Designing a nanobody against a Chloroflexota C_GCAxxG_C_C family protein

The target was a C_GCAxxG_C_C family protein, or possibly one domain of it, from an unclassified member of the Chloroflexota. All structures and outcomes described here were predicted by computer, and none was tested in the laboratory.

Target sequence: MAKVYDIKRLKDLNEEEKGQLLKDAYDLGFKYEHDYHGCSQSAFGALQELFGISNDIAFKAACGLAGGLGGSSLLTCGALSGSCMFLSMLYGRERDKIEDPEGYRFVAYNACNKVLEKYLQEWGTAECREIQKIKFGGKWFKINDPEQFKEFVSLGGNTIFGPDVVGKAVRWCAEVILERESKN

Starting nanobody: QVQLQESGGGLVQAGGSLRLSCAASGTDLEDNLNGWYRQAPGKERELVASITMFDITNYADSVKGRFTISRDNAKNTVYLQMNSLKPEDTAVYYCAVKVLVPRLIRESPTYWGQGTQVTVSS

The two are predicted to dock like this:
């Protein structure tokens, strides 16, 4: 029975309850990636469950961002991309107000930058292959190459590395939401 | 609770300048949409200038080139520099902040100051 946190009531949480939310965020992100794989959808799905906000089309739209973009490992960590999609769902510009005179897109940009700041503090980078190098002693793997993926898995890529990265990203995303919504 | 306090209004001769200030508490202006509005007697309140996060500004056509909005994040204060004032600028000027919340969850509230009178004599 996973606890669901109502964003409207985050300002009412005490420090112990906030700590529990962040622990649940990490654990849920870890579980999603460990059980299902596809770090962008794992992060997005964990955040959907954590906050009780569903949107199946948005979940599907996160798919190709996994594995440093399409499993190439070359670009942005999928856990960051998936987390940023969730933040964009909360704070982003509406299609029917596309000129965005109020600047809603900047709220989403700022929220995403705060998660990026955590990546930079933790690893100095948000690139999938560079994070892999840190975790695997200089090695990195193309997730979409069968032989490289086999080695990635053998080193704990699916069971430890990926789940930990997603857990941290989901926790950091939840921190950003908690901080912003507790002020308001 | 969000509170906004305007200052700097007054009487000034045409061609003169005034600087309005709006000090905020209970929210961080840098995280939200800030604006100055004005309401002249017998008219509707109108947007004069706004400033977003990342400092994108917007101005009513009637004040472009004469008024400048700015924000001091350390003081949590937004300003309106008004130059080349005209009698038609006479109005009560209001500071506003729109607290940008997730719209899936609830409406973004707008908070207003009490207003400061600006009177421009010929």
């Amino acid at each position: 029975m996973a606890k669901v946190y109502d964003i409207k009531r985050l300002k009412d949480l005490n420090e112990e309850e906030k700590g529990q939310l962040l622990k649940d965020a990490y654990d849920l992100g870890f579980k999603y990636e460990h059980d299902y794989h596809g770090c962008s959808q794992s992060a997005f799905g964990a955040l959907q469950e954590l906050f009780g906000i569903s949107n199946d089309i948005a979940f599907k739209a996160a798919c190709g961002l996994a594995g440093g973009l399409g499993g190439s490992s070359l670009l942005t960590c999928g856990a960051l991309s998936g987390s940023c999609m969730f933040l964009s769902m909360l704070y982003g510009r509406e299609r029917d107000k596309i000129e965005d005179p109020e600047g809603y897109r900047f709220v989403a940009y700022n929220a995403c930058n705060k998660v990026l700041e955590k990546y930079l503090q933790e690893w100095g980078t948000a690139e999938c292959r560079e994070i892999q190098k840190i975790k695997f002693g200089g090695k990195w793997f193309k997730i979409n190459d069968p032989e490289q993926f086999k080695e990635f898995v053998s080193l704990g890529g699916n069971t430890i590395f990926g789940p930990d990265v997603v857990g941290k990203a989901v926790r950091w995303c939840a921190e950003v939401i908690l901080e912003r919504e507790s002020k308001n | 609770q969000v509170q906004l306090q305007e200052s700097g209004g007054g009487l000034v001769q045409a061609g003169g300048s005034l600087r309005l200030s709006c000090a905020a508490s209970g929210t961080d202006l840098e995280d939200n949409l800030n604006g100055w509005y004005r309401q002249a007697p017998g008219k509707e309140r109108e947007l004069v200038a706004s400033i977003t996060m990342f400092d994108i500004t917007n101005y009513a056509d009637s004040v472009k080139g004469r008024f400048t909005i700015s924000r001091d994040n350390a003081k949590n204060t937004v300003y309106l520099q008004m130059n080349s004032l005209k009698p038609e600028d006479t109005a009560v000027y209001y500071c506003a902040v729109k607290v940008l919340v997730p719209r899936l969850i609830r409406e973004s509230p707008t908070y207003w100051g009490q207003g400061t009178q600006v009177t421009v004599s010929s």

The site was formed by helices and adjoining loops. It offered nonpolar surface at the target's Ile7, Met89 to Tyr91, Tyr104, Phe106 and Val107, along with the charged Lys8, Glu94, Lys97 and Glu102 and a polar tail from Arg180 to Asn184. The starting nanobody engaged it with all three binding loops, CDR1, CDR2 and CDR3.

Residues are numbered sequentially along each chain, not by an antibody scheme. All mutations were in the nanobody, and each step was compared with the parent sequence, the best design up to that point.

Step 1. P102S+I105G was predicted to weaken binding. In CDR3, Pro102 had rested against the target's Leu90, Tyr91 and Glu181, and Ile105 against its Lys8. The mutant could not be placed reliably on the target. Serine and glycine offer less nonpolar surface and loosen a loop, and either effect may have contributed. The parent sequence was kept.

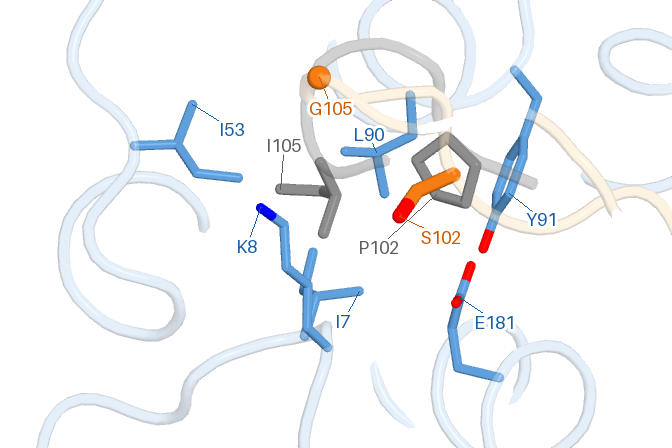
P102S+I105G near target Lys8, Leu90, Tyr91 and Glu181, with old side chains in gray, new ones in orange and target residues in blue. Each close-up shows one of several predicted models, with close polar atoms joined by dashes; the text counts only contacts that most of the models share.

Step 2. F54Y gave a predicted gain and became the parent sequence. Phe54, in CDR2, had lain against the target's Phe106, Tyr109 and Asn110. Tyrosine kept both aromatic neighbors but left Asn110. Its hydroxyl formed no evident hydrogen bond, so the contacts did not explain the gain.

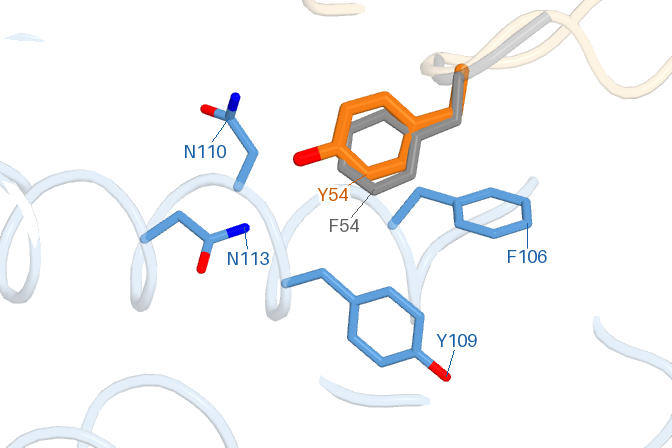
F54Y beside target Phe106, Tyr109 and Asn110.

Step 3. L33P+M53Q+R103K+R106K was predicted to be severely damaging and was discarded. Leu33 in CDR1 had touched the target's Glu102, and Met53 in CDR2 had covered its Phe106, Val107 and Asn110. In CDR3, Arg103 had formed a salt bridge with target Glu102, while Arg106 was peripheral. No dependable model of the complex emerged. The lysines preserved charge, so a backbone constrained by proline or a polar glutamine on a nonpolar patch seemed likelier causes, though neither was isolated.

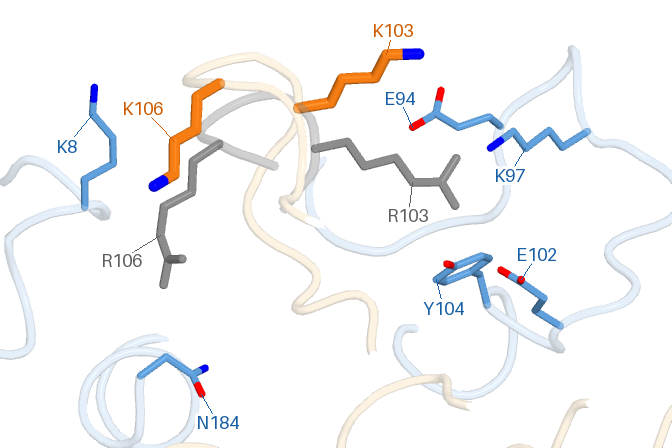
R103K+R106K with target Lys8, Glu94, Lys97, Glu102 and Tyr104.

Step 4. D31Y+I56L+R103S+L104I was predicted to be tolerated, with no clear change, and the parent sequence stayed. Asp31 in CDR1 had made a backbone hydrogen bond to the target's Arg180 and a salt bridge with its Lys183, whereas tyrosine lay against target Asn110. Leu56 kept isoleucine's contact with target Phe106, and residue 104 shifted from target Met89 to Ile53. Ser103 gave up arginine's salt bridge but hydrogen-bonded to target Glu94 and removed a positive charge from beside target Lys97. Gains and losses may have cancelled.

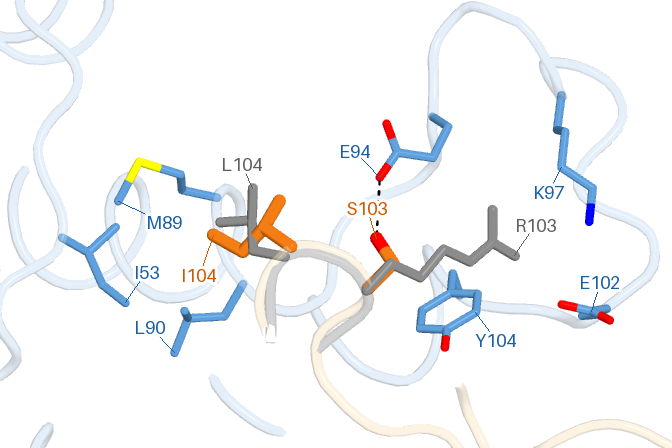
R103S+L104I with target Ile53, Met89, Glu94, Lys97 and Glu102.

Step 5. P102V caused a large predicted loss and was rejected. Proline's ring had fitted against the target's Leu90, Tyr91 and Glu181, and with valine the binding mode became uncertain. The two residues are similar in size and both nonpolar, which suggested that this version of the loop depended on proline's backbone geometry.

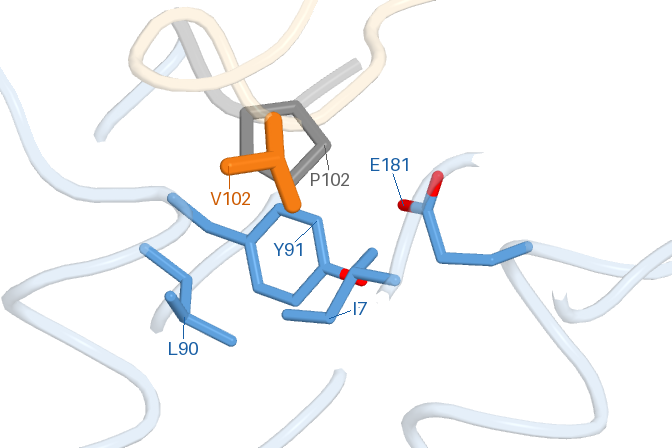
P102V near target Ile7, Leu90, Tyr91 and Glu181.

Step 6. M53Y lowered predicted affinity, leaving the parent sequence in place. The flexible methionine had stretched across the target's Phe106, Val107 and Asn110. Tyrosine yielded no trustworthy structure, perhaps because a broad, rigid ring could not follow the same surface.

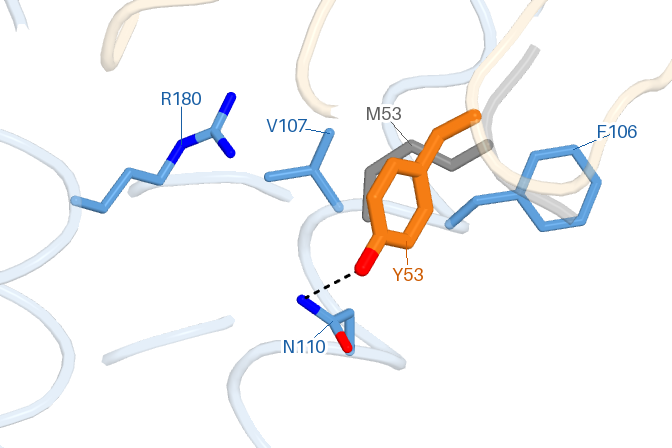
M53Y beside target Phe106, Val107 and Asn110.

Step 7. D28I+L33Y+V101G+P102V was predicted to strengthen binding and was adopted. In CDR1, Ile28 traded a salt bridge with the target's Lys183 for nonpolar contact with it and a backbone hydrogen bond to target Asn184. The nanobody's Thr27 and Asn32 also gained hydrogen bonds to Asn184, although Asp31 lost its salt bridge. Tyr33 retained the contact with target Glu102. In CDR3, Gly101 lost valine's backbone hydrogen bond to target Tyr104, and Val102 sat against target Leu90 and Tyr91. Since P102V alone had been damaging, its effect evidently depended on context. The adjacent glycine may have let the loop accommodate it, but no variant tested this separately.

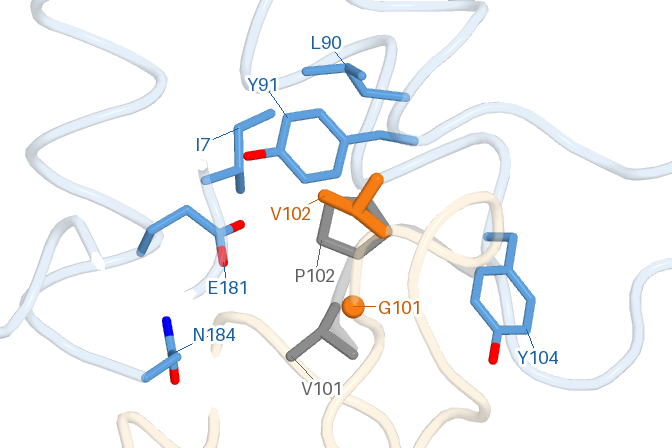
V101G+P102V with target Leu90, Tyr91, Tyr104 and Glu181.

Step 8. With T27I+I28L+T52S+R106S, predicted affinity was much lower, and the set was dropped. Thr27 and Ile28 had both hydrogen-bonded to the target's Asn184, Thr52 in CDR2 had touched its Glu102 and Phe106, and Arg106 had only grazed the surface. The complex could not be modelled with assurance. Isoleucine lacks threonine's hydroxyl and serine lacks its methyl group, but the loss could not be assigned to one mutation.

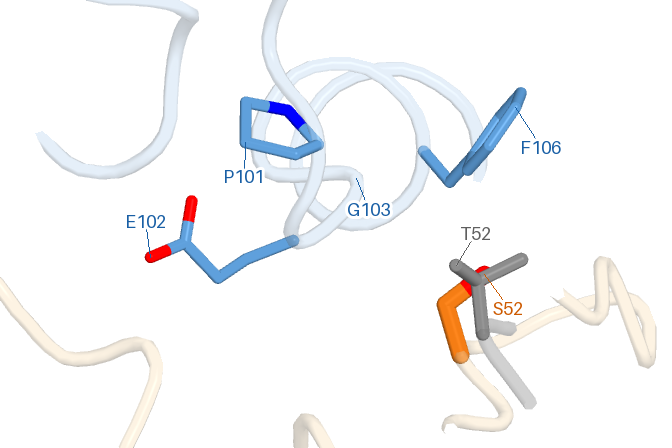
T52S near target Glu102, Gly103 and Phe106.

Step 9. Y33A+V102P+I105V+S108N left predicted binding about unchanged and was not carried forward. Ala33 still touched the target's Glu102, and Pro102 regained its contact with target Glu181. In the same loop, Val105 kept the contacts with target Ile7 and Lys8, and Asn108 kept serine's hydrogen bond to target Tyr104. The preserved contacts were consistent with a neutral result and suggested that position 33 did not always need a ring.

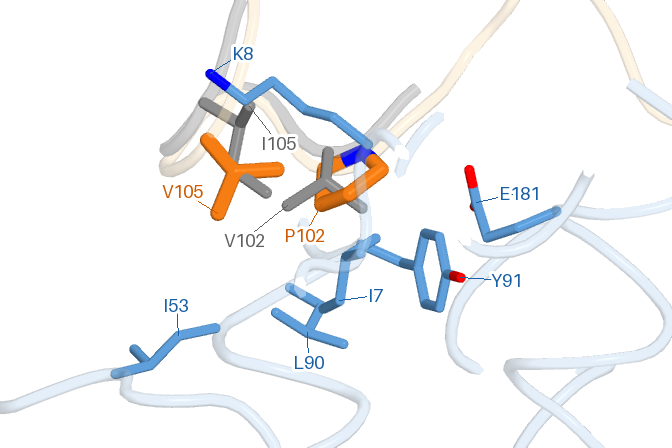
V102P+I105V with target Ile7, Lys8, Leu90, Tyr91 and Glu181.

Step 10. Y33A+K98E was predicted to weaken binding sharply, so the parent sequence was retained. Tyr33 and the CDR3 residue Lys98 had both contacted the target's Glu102, the lysine through a salt bridge. No reliable arrangement was found for the mutant. Because Y33A had been tolerated among other mutations, suspicion fell on K98E, which would set one negative charge against another.

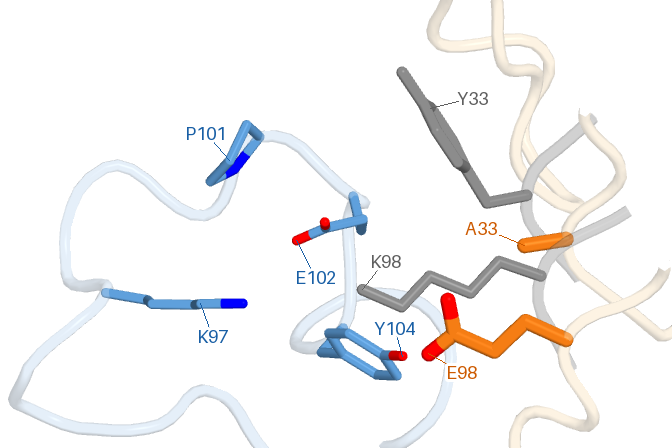
Y33A+K98E near target Lys97, Glu102 and Tyr104.

Step 11. A large predicted loss followed I28S+Y33H+L100M, which was set aside. Leu100 in CDR3 had nestled against the target's Tyr104 and Val107 while its backbone hydrogen-bonded to target Arg180. Ile28 and Tyr33 had touched target Lys183 and Glu102, respectively. The mutant's position was unresolved. Losing leucine's branched shape or making CDR1 more polar could each have mattered.

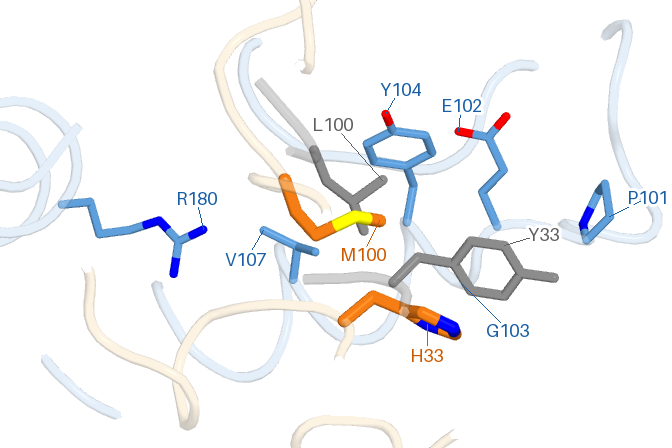
Y33H+L100M with target Glu102, Tyr104, Val107 and Arg180.

Step 12. D31W+Y33N+V99A was predicted to be strongly damaging and was not kept. Asp31 had made a backbone hydrogen bond to the target's Arg180, Tyr33 had touched its Glu102, and Val99 in CDR3 had merely brushed its Asn184. Without a credible structure, the cause remained unclear. Tyrosine had been accepted at position 31 in step 4, so an aromatic ring there was not a sufficient explanation.

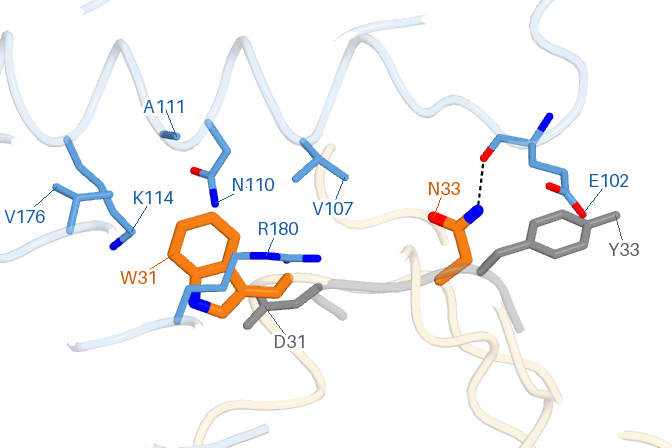
D31W+Y33N near target Glu102, Asn110 and Arg180.

Step 13. T52V+N58K+I105V was predicted to be advantageous and became the parent sequence. Val52 kept threonine's contact with the target's Phe106 but left its Glu102, and a methyl in place of a hydroxyl plausibly suited the aromatic neighbor. Lys58 in CDR2 just reached target Pro101, where asparagine had made no lasting contact. Val105 stayed against target Ile7 and Lys8. Elsewhere, Val102 reached target Ile7, Leu100 reached target Glu102 and Asp31 hydrogen-bonded to target Asn184, while Met53 left target Val107. The credit belonged to the set as a whole.

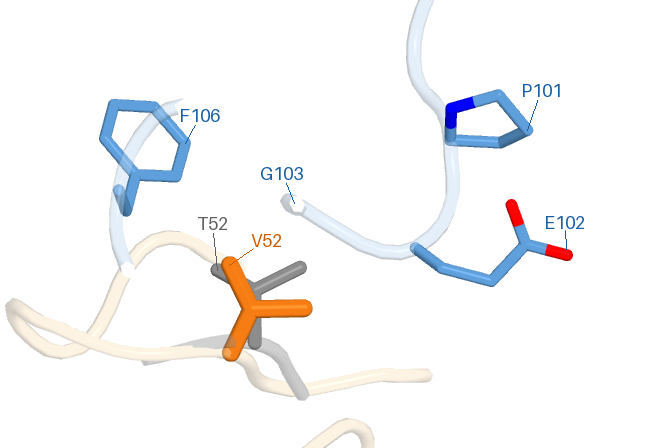
T52V beside target Pro101, Glu102 and Phe106.

Step 14. Predicted affinity was higher with Y54K+S108F, and both mutations were carried forward. Tyr54 had lain against the target's Phe106 and Tyr109, and Ser108 had hydrogen-bonded to its Tyr104, yet neither replacement made a persistent contact. Met53 returned to target Val107 and Val99 settled against target Asn184, while Thr27, Ile28 and Asp31 lost their hydrogen bonds to Asn184. The nanobody may have shifted slightly, but the contacts gave no clear reason for the gain.

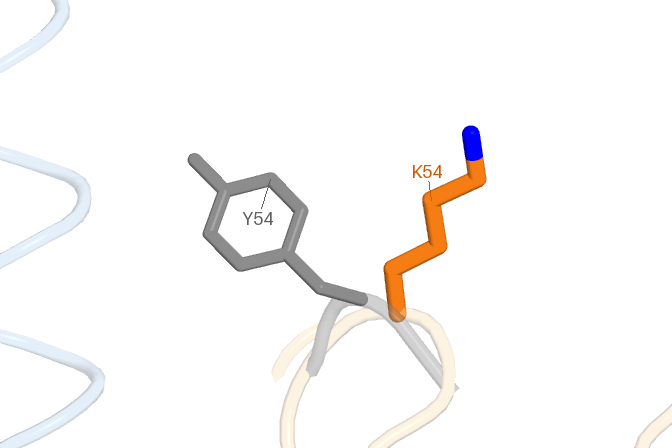
Y54K, with the old nanobody laid onto the new pose and no target residue close enough to be drawn.

Step 15. Y33T+L100Q+R106V brought a steep predicted loss and was rejected. Tyr33 had touched the target's Glu102, Leu100 had rested against its Tyr104 and Val107, and Arg106 had made only glancing contacts. The mutant had no well-defined placement. A polar glutamine would be poorly suited to leucine's nonpolar surroundings, although here, as in step 11, position 33 had also changed.

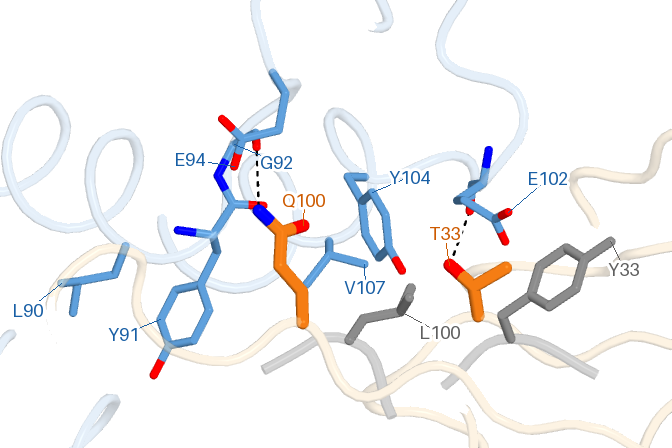
Y33T+L100Q with target Glu102, Tyr104 and Val107.

Step 16. V99L+L104M+R106N was predicted to weaken binding greatly, and the parent sequence stood. Leu99 only skimmed the target's Asn184 and Tyr104, whereas valine had sat against Asn184, and the nanobody's Asn32 lost a hydrogen bond to target Arg180. Met104 added target Ile53 to the existing Met89 contact, and Asn106 lay closer against target Lys8 than arginine had. These additions did not rescue the design, and the modest contact changes did not account for the size of the loss.

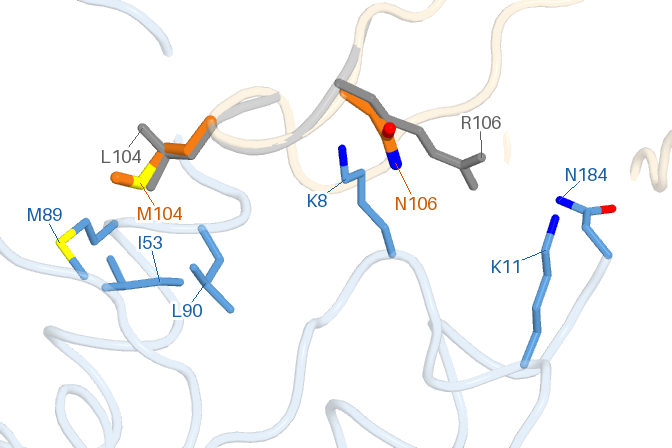
L104M+R106N with target Lys8, Ile53, Met89 and Asn184.

The best design was that of step 14, which carried D28I+L33Y+T52V+F54K+N58K+V101G+P102V+I105V+S108F relative to the start. Its predicted binding was far stronger than the starting nanobody's, although its interface was modelled with only moderate confidence.

Final nanobody: QVQLQESGGGLVQAGGSLRLSCAASGTILEDNYNGWYRQAPGKERELVASIVMKDITKYADSVKGRFTISRDNAKNTVYLQMNSLKPEDTAVYYCAVKVLGVRLVREFPTYWGQGTQVTVSS

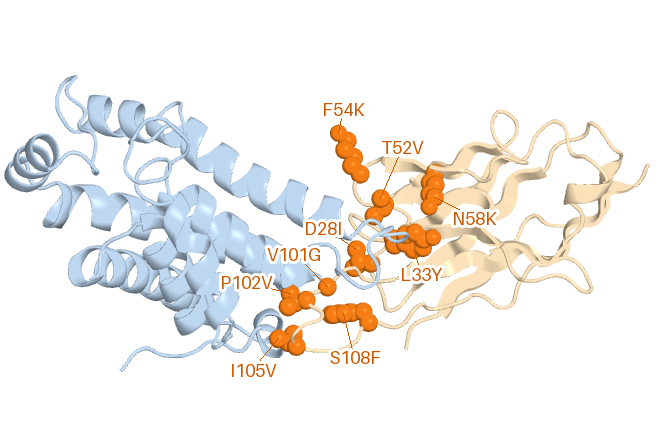
The final complex, with the target in pale blue, the nanobody in pale orange and side chains that differ from the start as orange spheres.

The predictions favored a nonpolar core supplied by CDR2 and CDR3. Met53 and Ile56 covered the target's Phe106, and Leu100 met its Tyr104 and Val107. Proline, or valine in a design that also had Gly101, suited position 102 against target Leu90 and Tyr91. Medium-sized aliphatic side chains at positions 104 and 105 met target Met89 and Lys8.

Around this core, the predictions favored a positive charge at position 98, opposite the target's Glu102, and a hydrogen-bond donor at position 103, near its Glu94. Asp31 and Asn32 provided polar contacts with the target's tail. Position 54 did not need an aromatic ring, nor position 108 a hydrogen bond. The clearest mutations to avoid were tyrosine at position 53 and valine at position 102 in an otherwise unchanged loop. Reversing the charge of Lys98 and replacing Leu100 or Arg106 were also associated with large predicted losses, though only in combination with other mutations.